The target is an Xcc1710-like domain-containing protein from Burkholderiales, and the sequence used here may be just one domain of it.

Target sequence: MKLQPDFSPDTQMVSAYGPGYVEVNGVRHTSACVFAPQQAPKPWGAEHVGALLPAHIDALLLDPLPEVVLIGTGREQHLLPAALMRQLISRRIGWEVMDTAAACRTYNILAGEGRHVLAALMIE

Starting binder, a nanobody: QLQLVESGGGLVQAGGSMRLSCAASRNIDYFQVGWHRQAPGKQRELVAKILGDRTAYADSVKGRFTISRDNTKNTVYLQMNSLKVEDTAVYYCAAMDIAEAEYYWGQGTQVTVSS

Structure prediction before any mutation:
Amino acid sequence: MKLQPDFSPDTQMVSAYGPGYVEVNGVRHTSACVFAPQQAPKPWGAEHVGALLPAHIDALLLDPLPEVVLIGTGREQHLLPAALMRQLISRRIGWEVMDTAAACRTYNILAGEGRHVLAALMIE
Amino acid sequence: QLQLVESGGGLVQAGGSMRLSCAASRNIDYFQVGWHRQAPGKQRELVAKILGDRTAYADSVKGRFTISRDNTKNTVYLQMNSLKVEDTAVYYCAAMDIAEAEYYWGQGTQVTVSS
Repeated sequence: MKLQPDFSPDTQMVSAYGPGYVEVNGVRHTSACVFAPQQAPKPWGAEHVGALLPAHIDALLLDPLPEVVLIGTGREQHLLPAALMRQLISRRIGWEVMDTAAACRTYNILAGEGRHVLAALMIE
Repeated sequence: QLQLVESGGGLVQAGGSMRLSCAASRNIDYFQVGWHRQAPGKQRELVAKILGDRTAYADSVKGRFTISRDNTKNTVYLQMNSLKVEDTAVYYCAAMDIAEAEYYWGQGTQVTVSS
């Protein structure tokens, strides 16, 4: 049984998004970032789909492990090779790929329900 | 559009109590609602927030302030007890539509705590 994230003043929620940015708890980010309800945004390094490497996926294996990973591929949804997701699959971590705006909305719904969700966003 | 109207602010002596109200123009059941405050010369800071039944508080007000909501009136309250001069600020209600990641702010209400 996974522990539900604590609700605190620092619980990370997307507060705005648009072309070229995502705001988390009122702080604007313009480069690819990773965050979770209990993890403030940190640089991800995968700035667009063409730059995505297995190491970027490995970086999503935080402690505690997320229940589900939402990958935002920027302004458009892009397909990702299933081979890149091997580490998530082997750990039975759910994952979904969508455009970044959809990822922001989905993240907030899951985080608002107290789910252990992680967002990894390319920001275009 | 969502409009938020704060009320209940004013002058109170240290050690006293005050309740702020944030009335929303429509249903806010699926919103995260928070109270923020801004003292002169300082940055706006989150004081308390509520999402569904979950509440959270800044360390500086924990044990003294209570956030609550009345779903039938689309209203969120901040009960402030054991007030300190340091609590003097303009208090703002903010509501975020969880599904759309849209923020709405009220105009603010002044709370002044005199010694």

The site on the target spans loop residues F7, S8, P9, T11, M13 and V14, a strand carrying S15, A16 and Y17, and a helical surface formed by C104, R105, N108 and A111 to E113, with G114 just beyond.

In the starting design, the binder's CDR2 residues K49, L51, R54 and A56 gather around target F7, while its framework residue L46 rests on target P9. CDR3 covers the target from M13 to Y17 and reaches N108. All structures and binding outcomes here come from prediction, and none has been measured. Each trial makes one or more swaps in the best binder so far, called the reference, and is compared with it.

Is there any binding benefit from Y103H? None, as it is a predicted liability. Binder Y103, in CDR3, lies against S15 on the target's strand. Histidine has a smaller, more polar ring that may cover this spot less well, but the variant cannot be placed reliably on the target, so its contacts are unknown. Y103 stays.

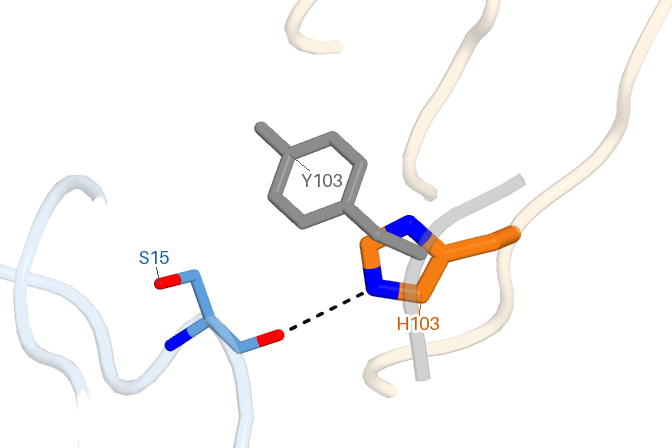
Y103H beside target S15, with the old side chain in gray, the new one in orange and the target in blue. Here and below, any dashes link polar atoms that lie close in one sampled model; some don't hold up in repeat predictions, and the text doesn't count them.

Does the L51F variant outperform the reference at binding? No, it is predicted to underperform. Binder L51 fits against both target F7 and G112, bridging the loop and the helix. With phenylalanine, no dependable binding arrangement emerges. The larger, rigid ring may not fit where leucine does, and the swap is dropped.

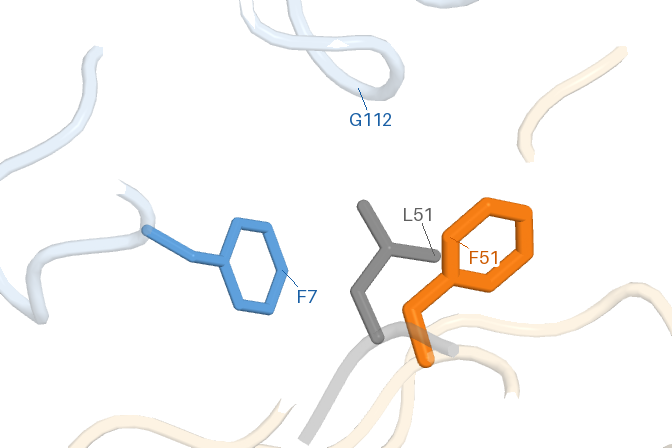
L51F with target F7 and G112.

Is the interaction with the target likely to be reinforced by T55Y? No, the prediction is that it is undermined. Binder T55, in CDR2, only grazes target F7. Tyrosine could in principle add an aromatic contact, but the variant's placement is uncertain, and so light an original contact does little to explain the loss. The starting design remains the reference.

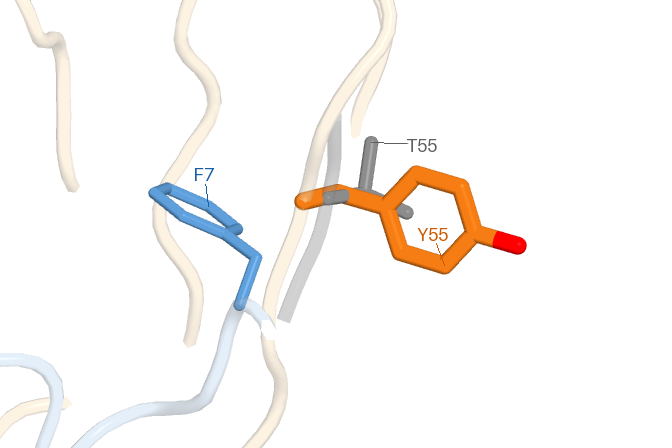
T55Y near target F7, with the variant overlaid on the reference's pose.

Would you expect A101I to help this binder engage the target? Yes, by the prediction it should help. Binder A101, in CDR3, touches target V14 and Y17. Isoleucine keeps both and also reaches S15 and the helix residues C104, R105 and N108. Its branched hydrocarbon side chain appears to fill space between strand and helix that a methyl group leaves open, outweighing the loss of packing between binder M96 and target M13. This variant becomes the reference.

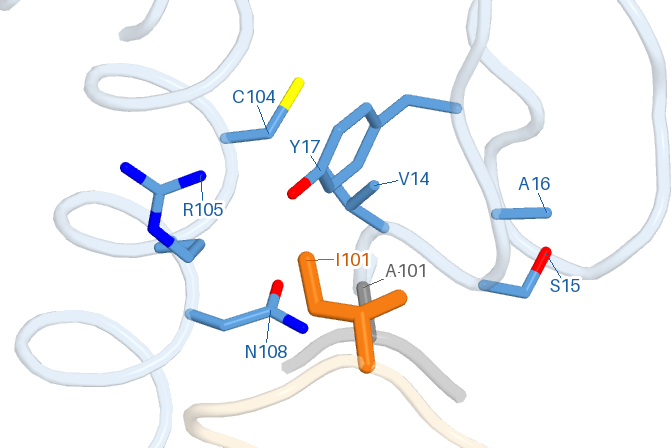
A101I among target V14, S15, A16, Y17, C104, R105 and N108.

Would Q32R, D53G, M96L and I98L together disrupt binding to the target? Yes, predicted binding is severely disrupted. In the reference, binder I98 sits against target M13, and its backbone hydrogen-bonds to N108. Binder M96 skims target M13, V14, S15 and N108, binder Q32 skims F7 and M13, and D53 has no lasting contact. The variant has no trustworthy pose, and no single swap can be blamed. The set is discarded.

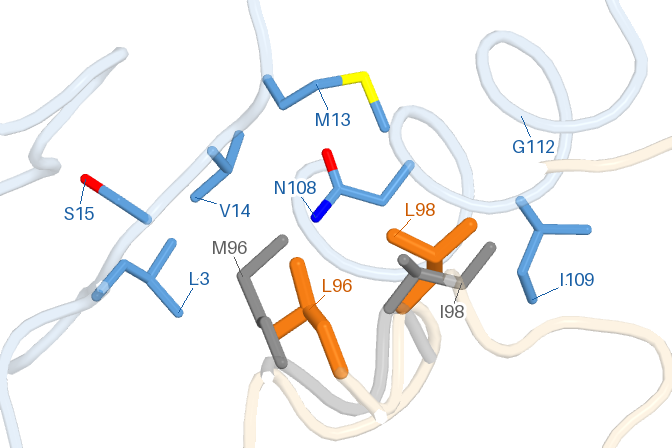
I98L and M96L with target residues including M13, V14, S15 and N108.

Is there any binding benefit from combining R54K, T55V, Y57D and I101T? None, and the predicted liability is large. Binder R54 lies on target F7 and hydrogen-bonds to the backbone of A111 and G112, while I101 fills the space between strand and helix. Binder T55 and Y57 merely brush target F7 and P9, respectively. Lysine lacks arginine's broad hydrogen-bonding group, and threonine is smaller and more polar than isoleucine. Either could matter, but with four swaps and no reliable pose the cause stays open. The reference stands.

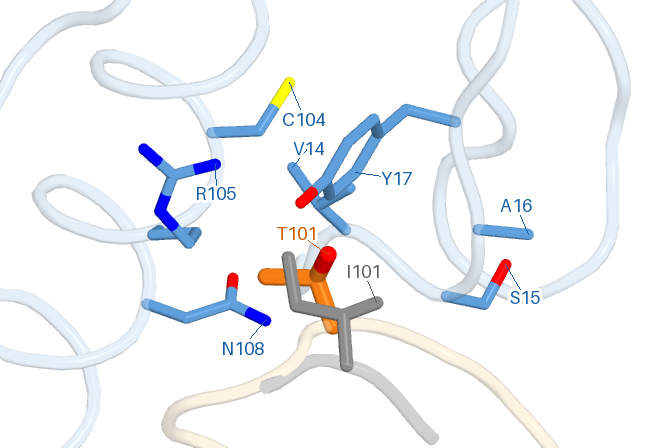
I101T with target V14 to Y17, C104, R105 and N108.

Does the variant with A56G, M96L, I98L and Y103T outperform the reference at binding? Yes, it is predicted to outperform. Binder T103 replaces tyrosine's packing against target S15 with a hydrogen bond to that residue's backbone. Binder L98 presses on target M13 and N108, though the backbone bond to N108 is not seen here, and L96 keeps methionine's light contacts. Binder G56 only skims target F7, S8 and P9, where alanine sits snugly.

Elsewhere, binder K49 gains packing on target S8 and I101 on target A16, while A99 loses its contact with target I109. All four swaps are carried forward, and the credit belongs to the set. Both leucines also appear in the discarded set containing Q32R and D53G, so their effect there cannot be judged apart from their companions.

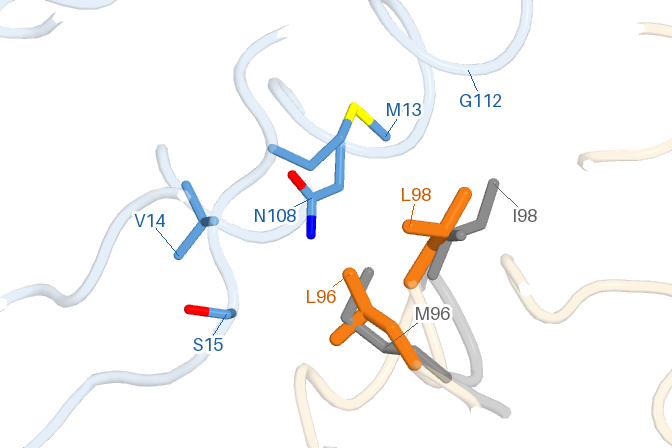
I98L and M96L with target M13, V14, S15, N108 and G112.

Is the interaction likely to be reinforced by G56M? No, it is predicted to be undermined. Where glycine skims target F7, S8 and P9, methionine leans on D10, and the binder shifts. Binder K49 gains a salt bridge to target D10 but loses its packing on F7 and its bond to the S8 backbone, and binder L46 comes off target P9. The long side chain seems to push the binder out of a fit worth more than the new salt bridge. G56 stays.

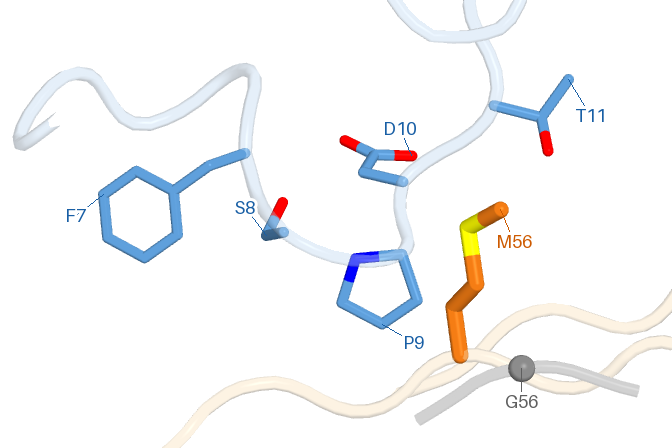
G56M with target F7, S8, P9, D10 and T11.

Would you expect Q32Y to help this binder engage the target? No, it is expected to hinder engagement badly. Binder Q32, in CDR1, lightly touches target F7 and M13, between the patches held by CDR2 and CDR3. A bulky ring might crowd that junction, although the variant's position is too uncertain to show it. Glutamine is kept.

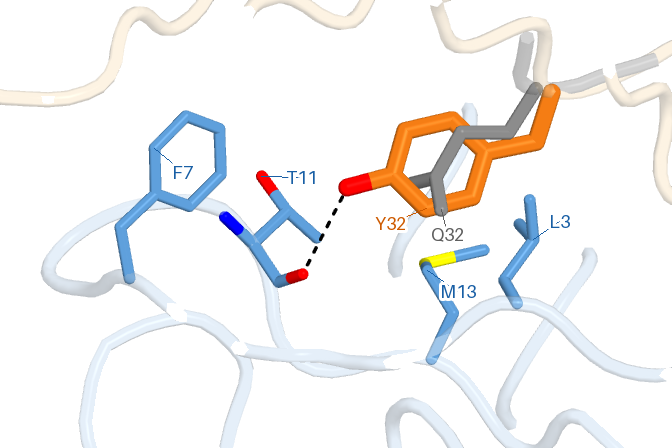
Q32Y with target L3, F7, T11 and M13.

Would Q32N disrupt binding to the target? Yes, modelled binding is heavily disrupted. Asparagine keeps the amide on a side chain one carbon shorter, yet the variant finds no convincing pose. Excess bulk therefore cannot be the whole story at this position. Glutamine's particular reach and flexibility may matter, though its faint contacts with target F7 and M13 do not explain so large an effect. The reference is unchanged.

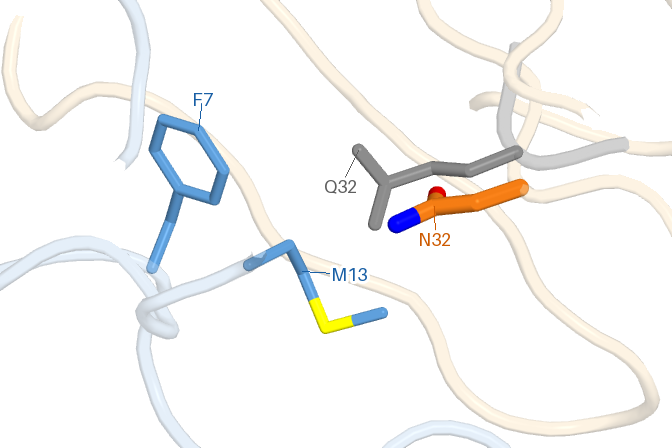
Q32N with target F7 and M13.

Is there any binding benefit from A99G? No benefit and no harm are predicted. Binder residue 99, in CDR3, only brushes target R105, whether it is alanine or glycine. The methyl group appears to add little to the interface, and the reference keeps A99.

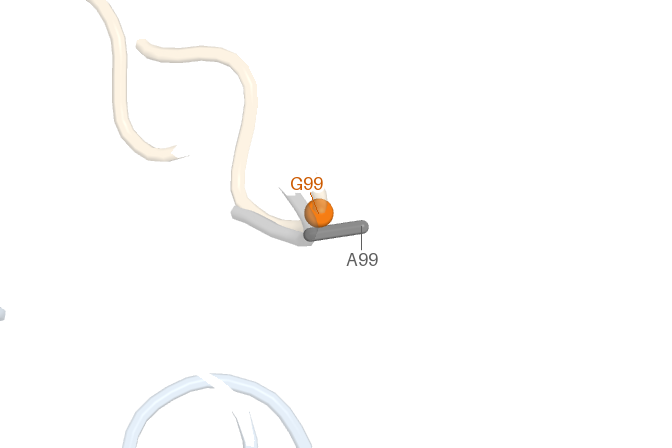
A99G, with no target residue close enough to be drawn.

Does the G56A variant outperform the reference at binding? Yes, in the prediction it does. Restoring the starting alanine turns a glancing touch on target F7, S8 and P9 into close packing. Binder K49 gains a hydrogen bond to the backbone of target P9 while giving up packing on S8, and binder R54 loses its bond to target A111. A methyl group seems to fill space that glycine leaves empty, without the displacement seen with methionine. This suggests that the earlier four-swap gain comes despite A56G. The variant becomes the reference.

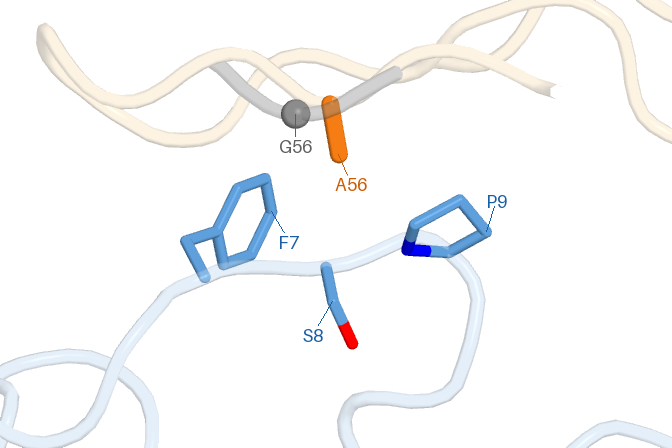
G56A with target F7, S8 and P9.

Is the interaction likely to be reinforced by I50F? No, it is predicted to be greatly undermined. Both side chains at this CDR2 position make only marginal contact with target F7. The visible loss is over in CDR3, where the backbone hydrogen bond from binder L98 to target N108, present in the current reference, disappears. The larger ring may act indirectly, by altering how the binder's loops sit. I50 is retained.

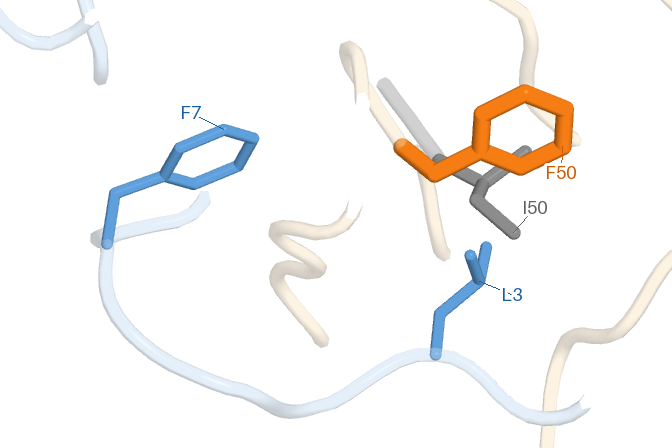
I50F with target L3 and F7.

Would you expect T55N to help this binder engage the target? No, predicted engagement seems unaffected. Asparagine grazes target F7 just as threonine does. Taken with T55Y, this suggests that the position accepts another small polar residue more readily than a large ring. The swap is not adopted.

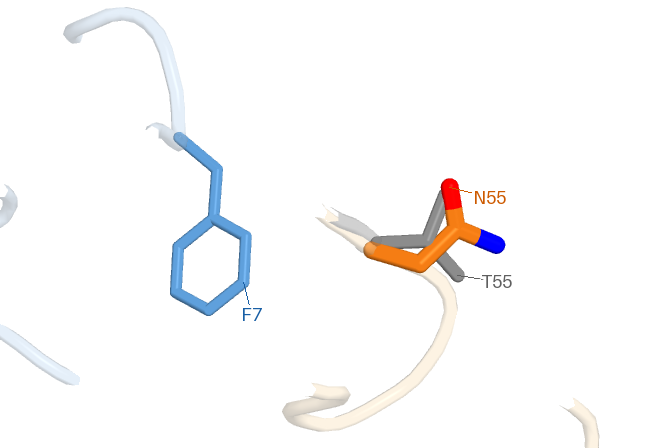
T55N beside target F7.

Would Y30R disrupt binding to the target? No, computed binding looks undisturbed. Neither tyrosine nor arginine at this CDR1 position keeps up any contact with the target, which probably explains why so marked a change in shape and charge makes little difference. The reference keeps Y30.

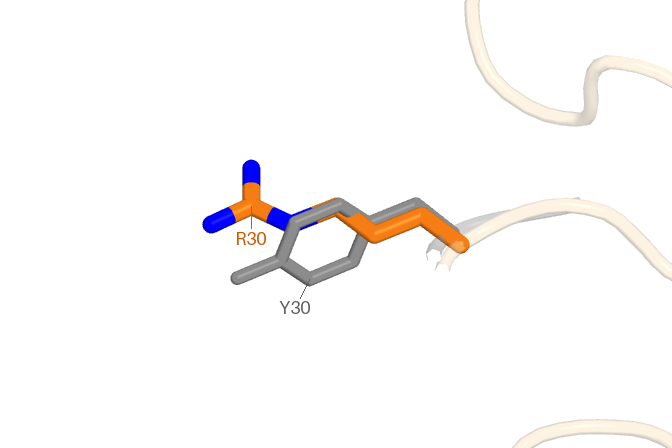
Y30R, with no target residue near enough to be shown.

Is there any binding benefit from A99G now that the reference carries A56? Again the prediction shows neither benefit nor harm. The light touch on target R105 persists with either residue, so the methyl group at binder position 99 looks dispensable in both backgrounds. A99 stays.

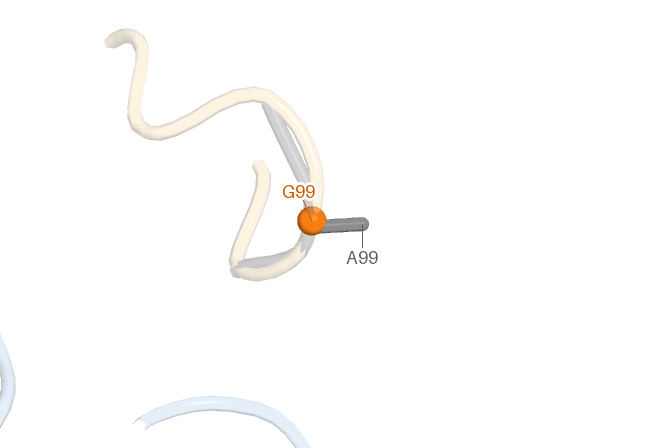
A99G, with no target residue within drawing distance.

Does Q32Y, made in the reference with A56, outperform that reference at binding? No, it is predicted to underperform by a wide margin. This time the contacts can be read, and tyrosine does settle against target F7 and M13, which glutamine only skims. However, binder K49 loses a hydrogen bond to the backbone of target T11, and binder L98 loses its backbone bond to target N108. The added packing apparently costs polar contacts in both CDR2 and CDR3, and the swap is dropped.

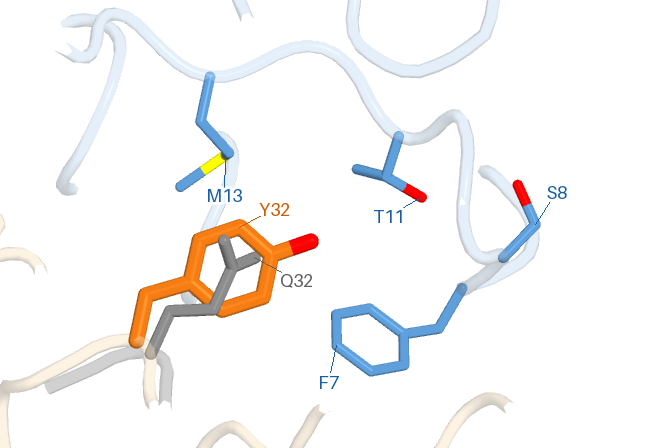
Q32Y with target F7, S8, T11 and M13.

Is the interaction likely to be reinforced by L51F, A56V, L96T and A99E together? No, it is expected to be severely undermined. In the reference, binder L51 rests on target F7 and G112, A56 on F7, S8 and P9, and L96 on S15, while A99 brushes R105. The variant cannot be positioned with confidence, so nothing shows the glutamate pairing with R105. L51F is unfavorable alone in the starting design, and valine may crowd position 56, but the loss cannot be divided among the swaps. None is kept.

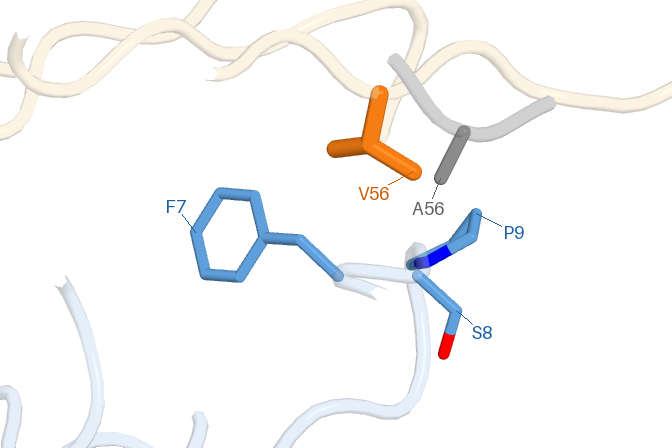
A56V with target F7, S8 and P9.

Would you expect L96Y to help this binder engage the target? No, by the prediction it should hinder engagement greatly. Binder L96 lies against target S15, and with tyrosine there no well-defined complex emerges. Methionine and leucine are both accommodated at this position, so a rigid, hydroxyl-tipped ring may be too large or poorly shaped for the space. L96 stays.

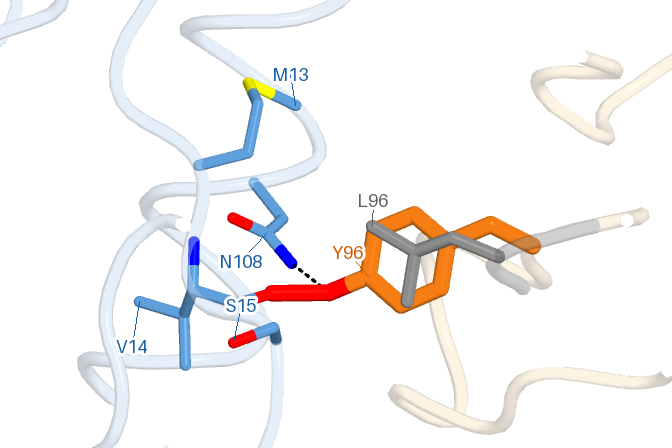
L96Y with target M13, V14, S15 and N108.

The best design overall is the reference established by G56A. It differs from the start by M96L, I98L, A101I and Y103T, all in CDR3. Its predicted binding is far better than that of the start, and its interface is modelled with confidence.

Final binder sequence: QLQLVESGGGLVQAGGSMRLSCAASRNIDYFQVGWHRQAPGKQRELVAKILGDRTAYADSVKGRFTISRDNTKNTVYLQMNSLKVEDTAVYYCAALDLAEIETYWGQGTQVTVSS

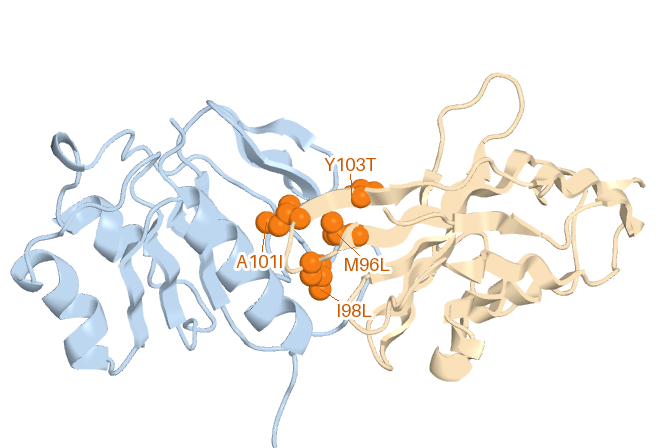
The whole final complex, with the target in pale blue, the binder in pale orange and the side chains that differ from the start as orange spheres.

Against this target, the predictions favor a binder that holds two neighboring patches at once. Around target F7 and P9, they favor leucine at binder positions 46 and 51 and alanine at 56, where glycine appears too small and methionine too long. Two long basic side chains combine packing with hydrogen bonds to the target's backbone: K49 bonds to S8, P9 and T11, and R54 to G112.

At the strand and helix, the predictions favor aliphatic side chains in CDR3. The clearest case is isoleucine at 101, which in the final design lies against target V14 to Y17, C104 and R105. Binder L96 covers target S15, and L98 covers M13 and N108 while bonding to N108 through its backbone. These leucines and T103 are supported only as a group, and the threonine's hydrogen bond is not among the final design's steady contacts.

The predictions argue against aromatic swaps at binder positions 50, 51, 55 and 96, against histidine at 103, and against replacing Q32 with either tyrosine or asparagine. Y30R, T55N and A99G are tolerated but bring nothing. A light contact does not mean that a position is free to change, and added bulk is favored where it fills space while leaving the binder's pose and its main backbone hydrogen bonds in place.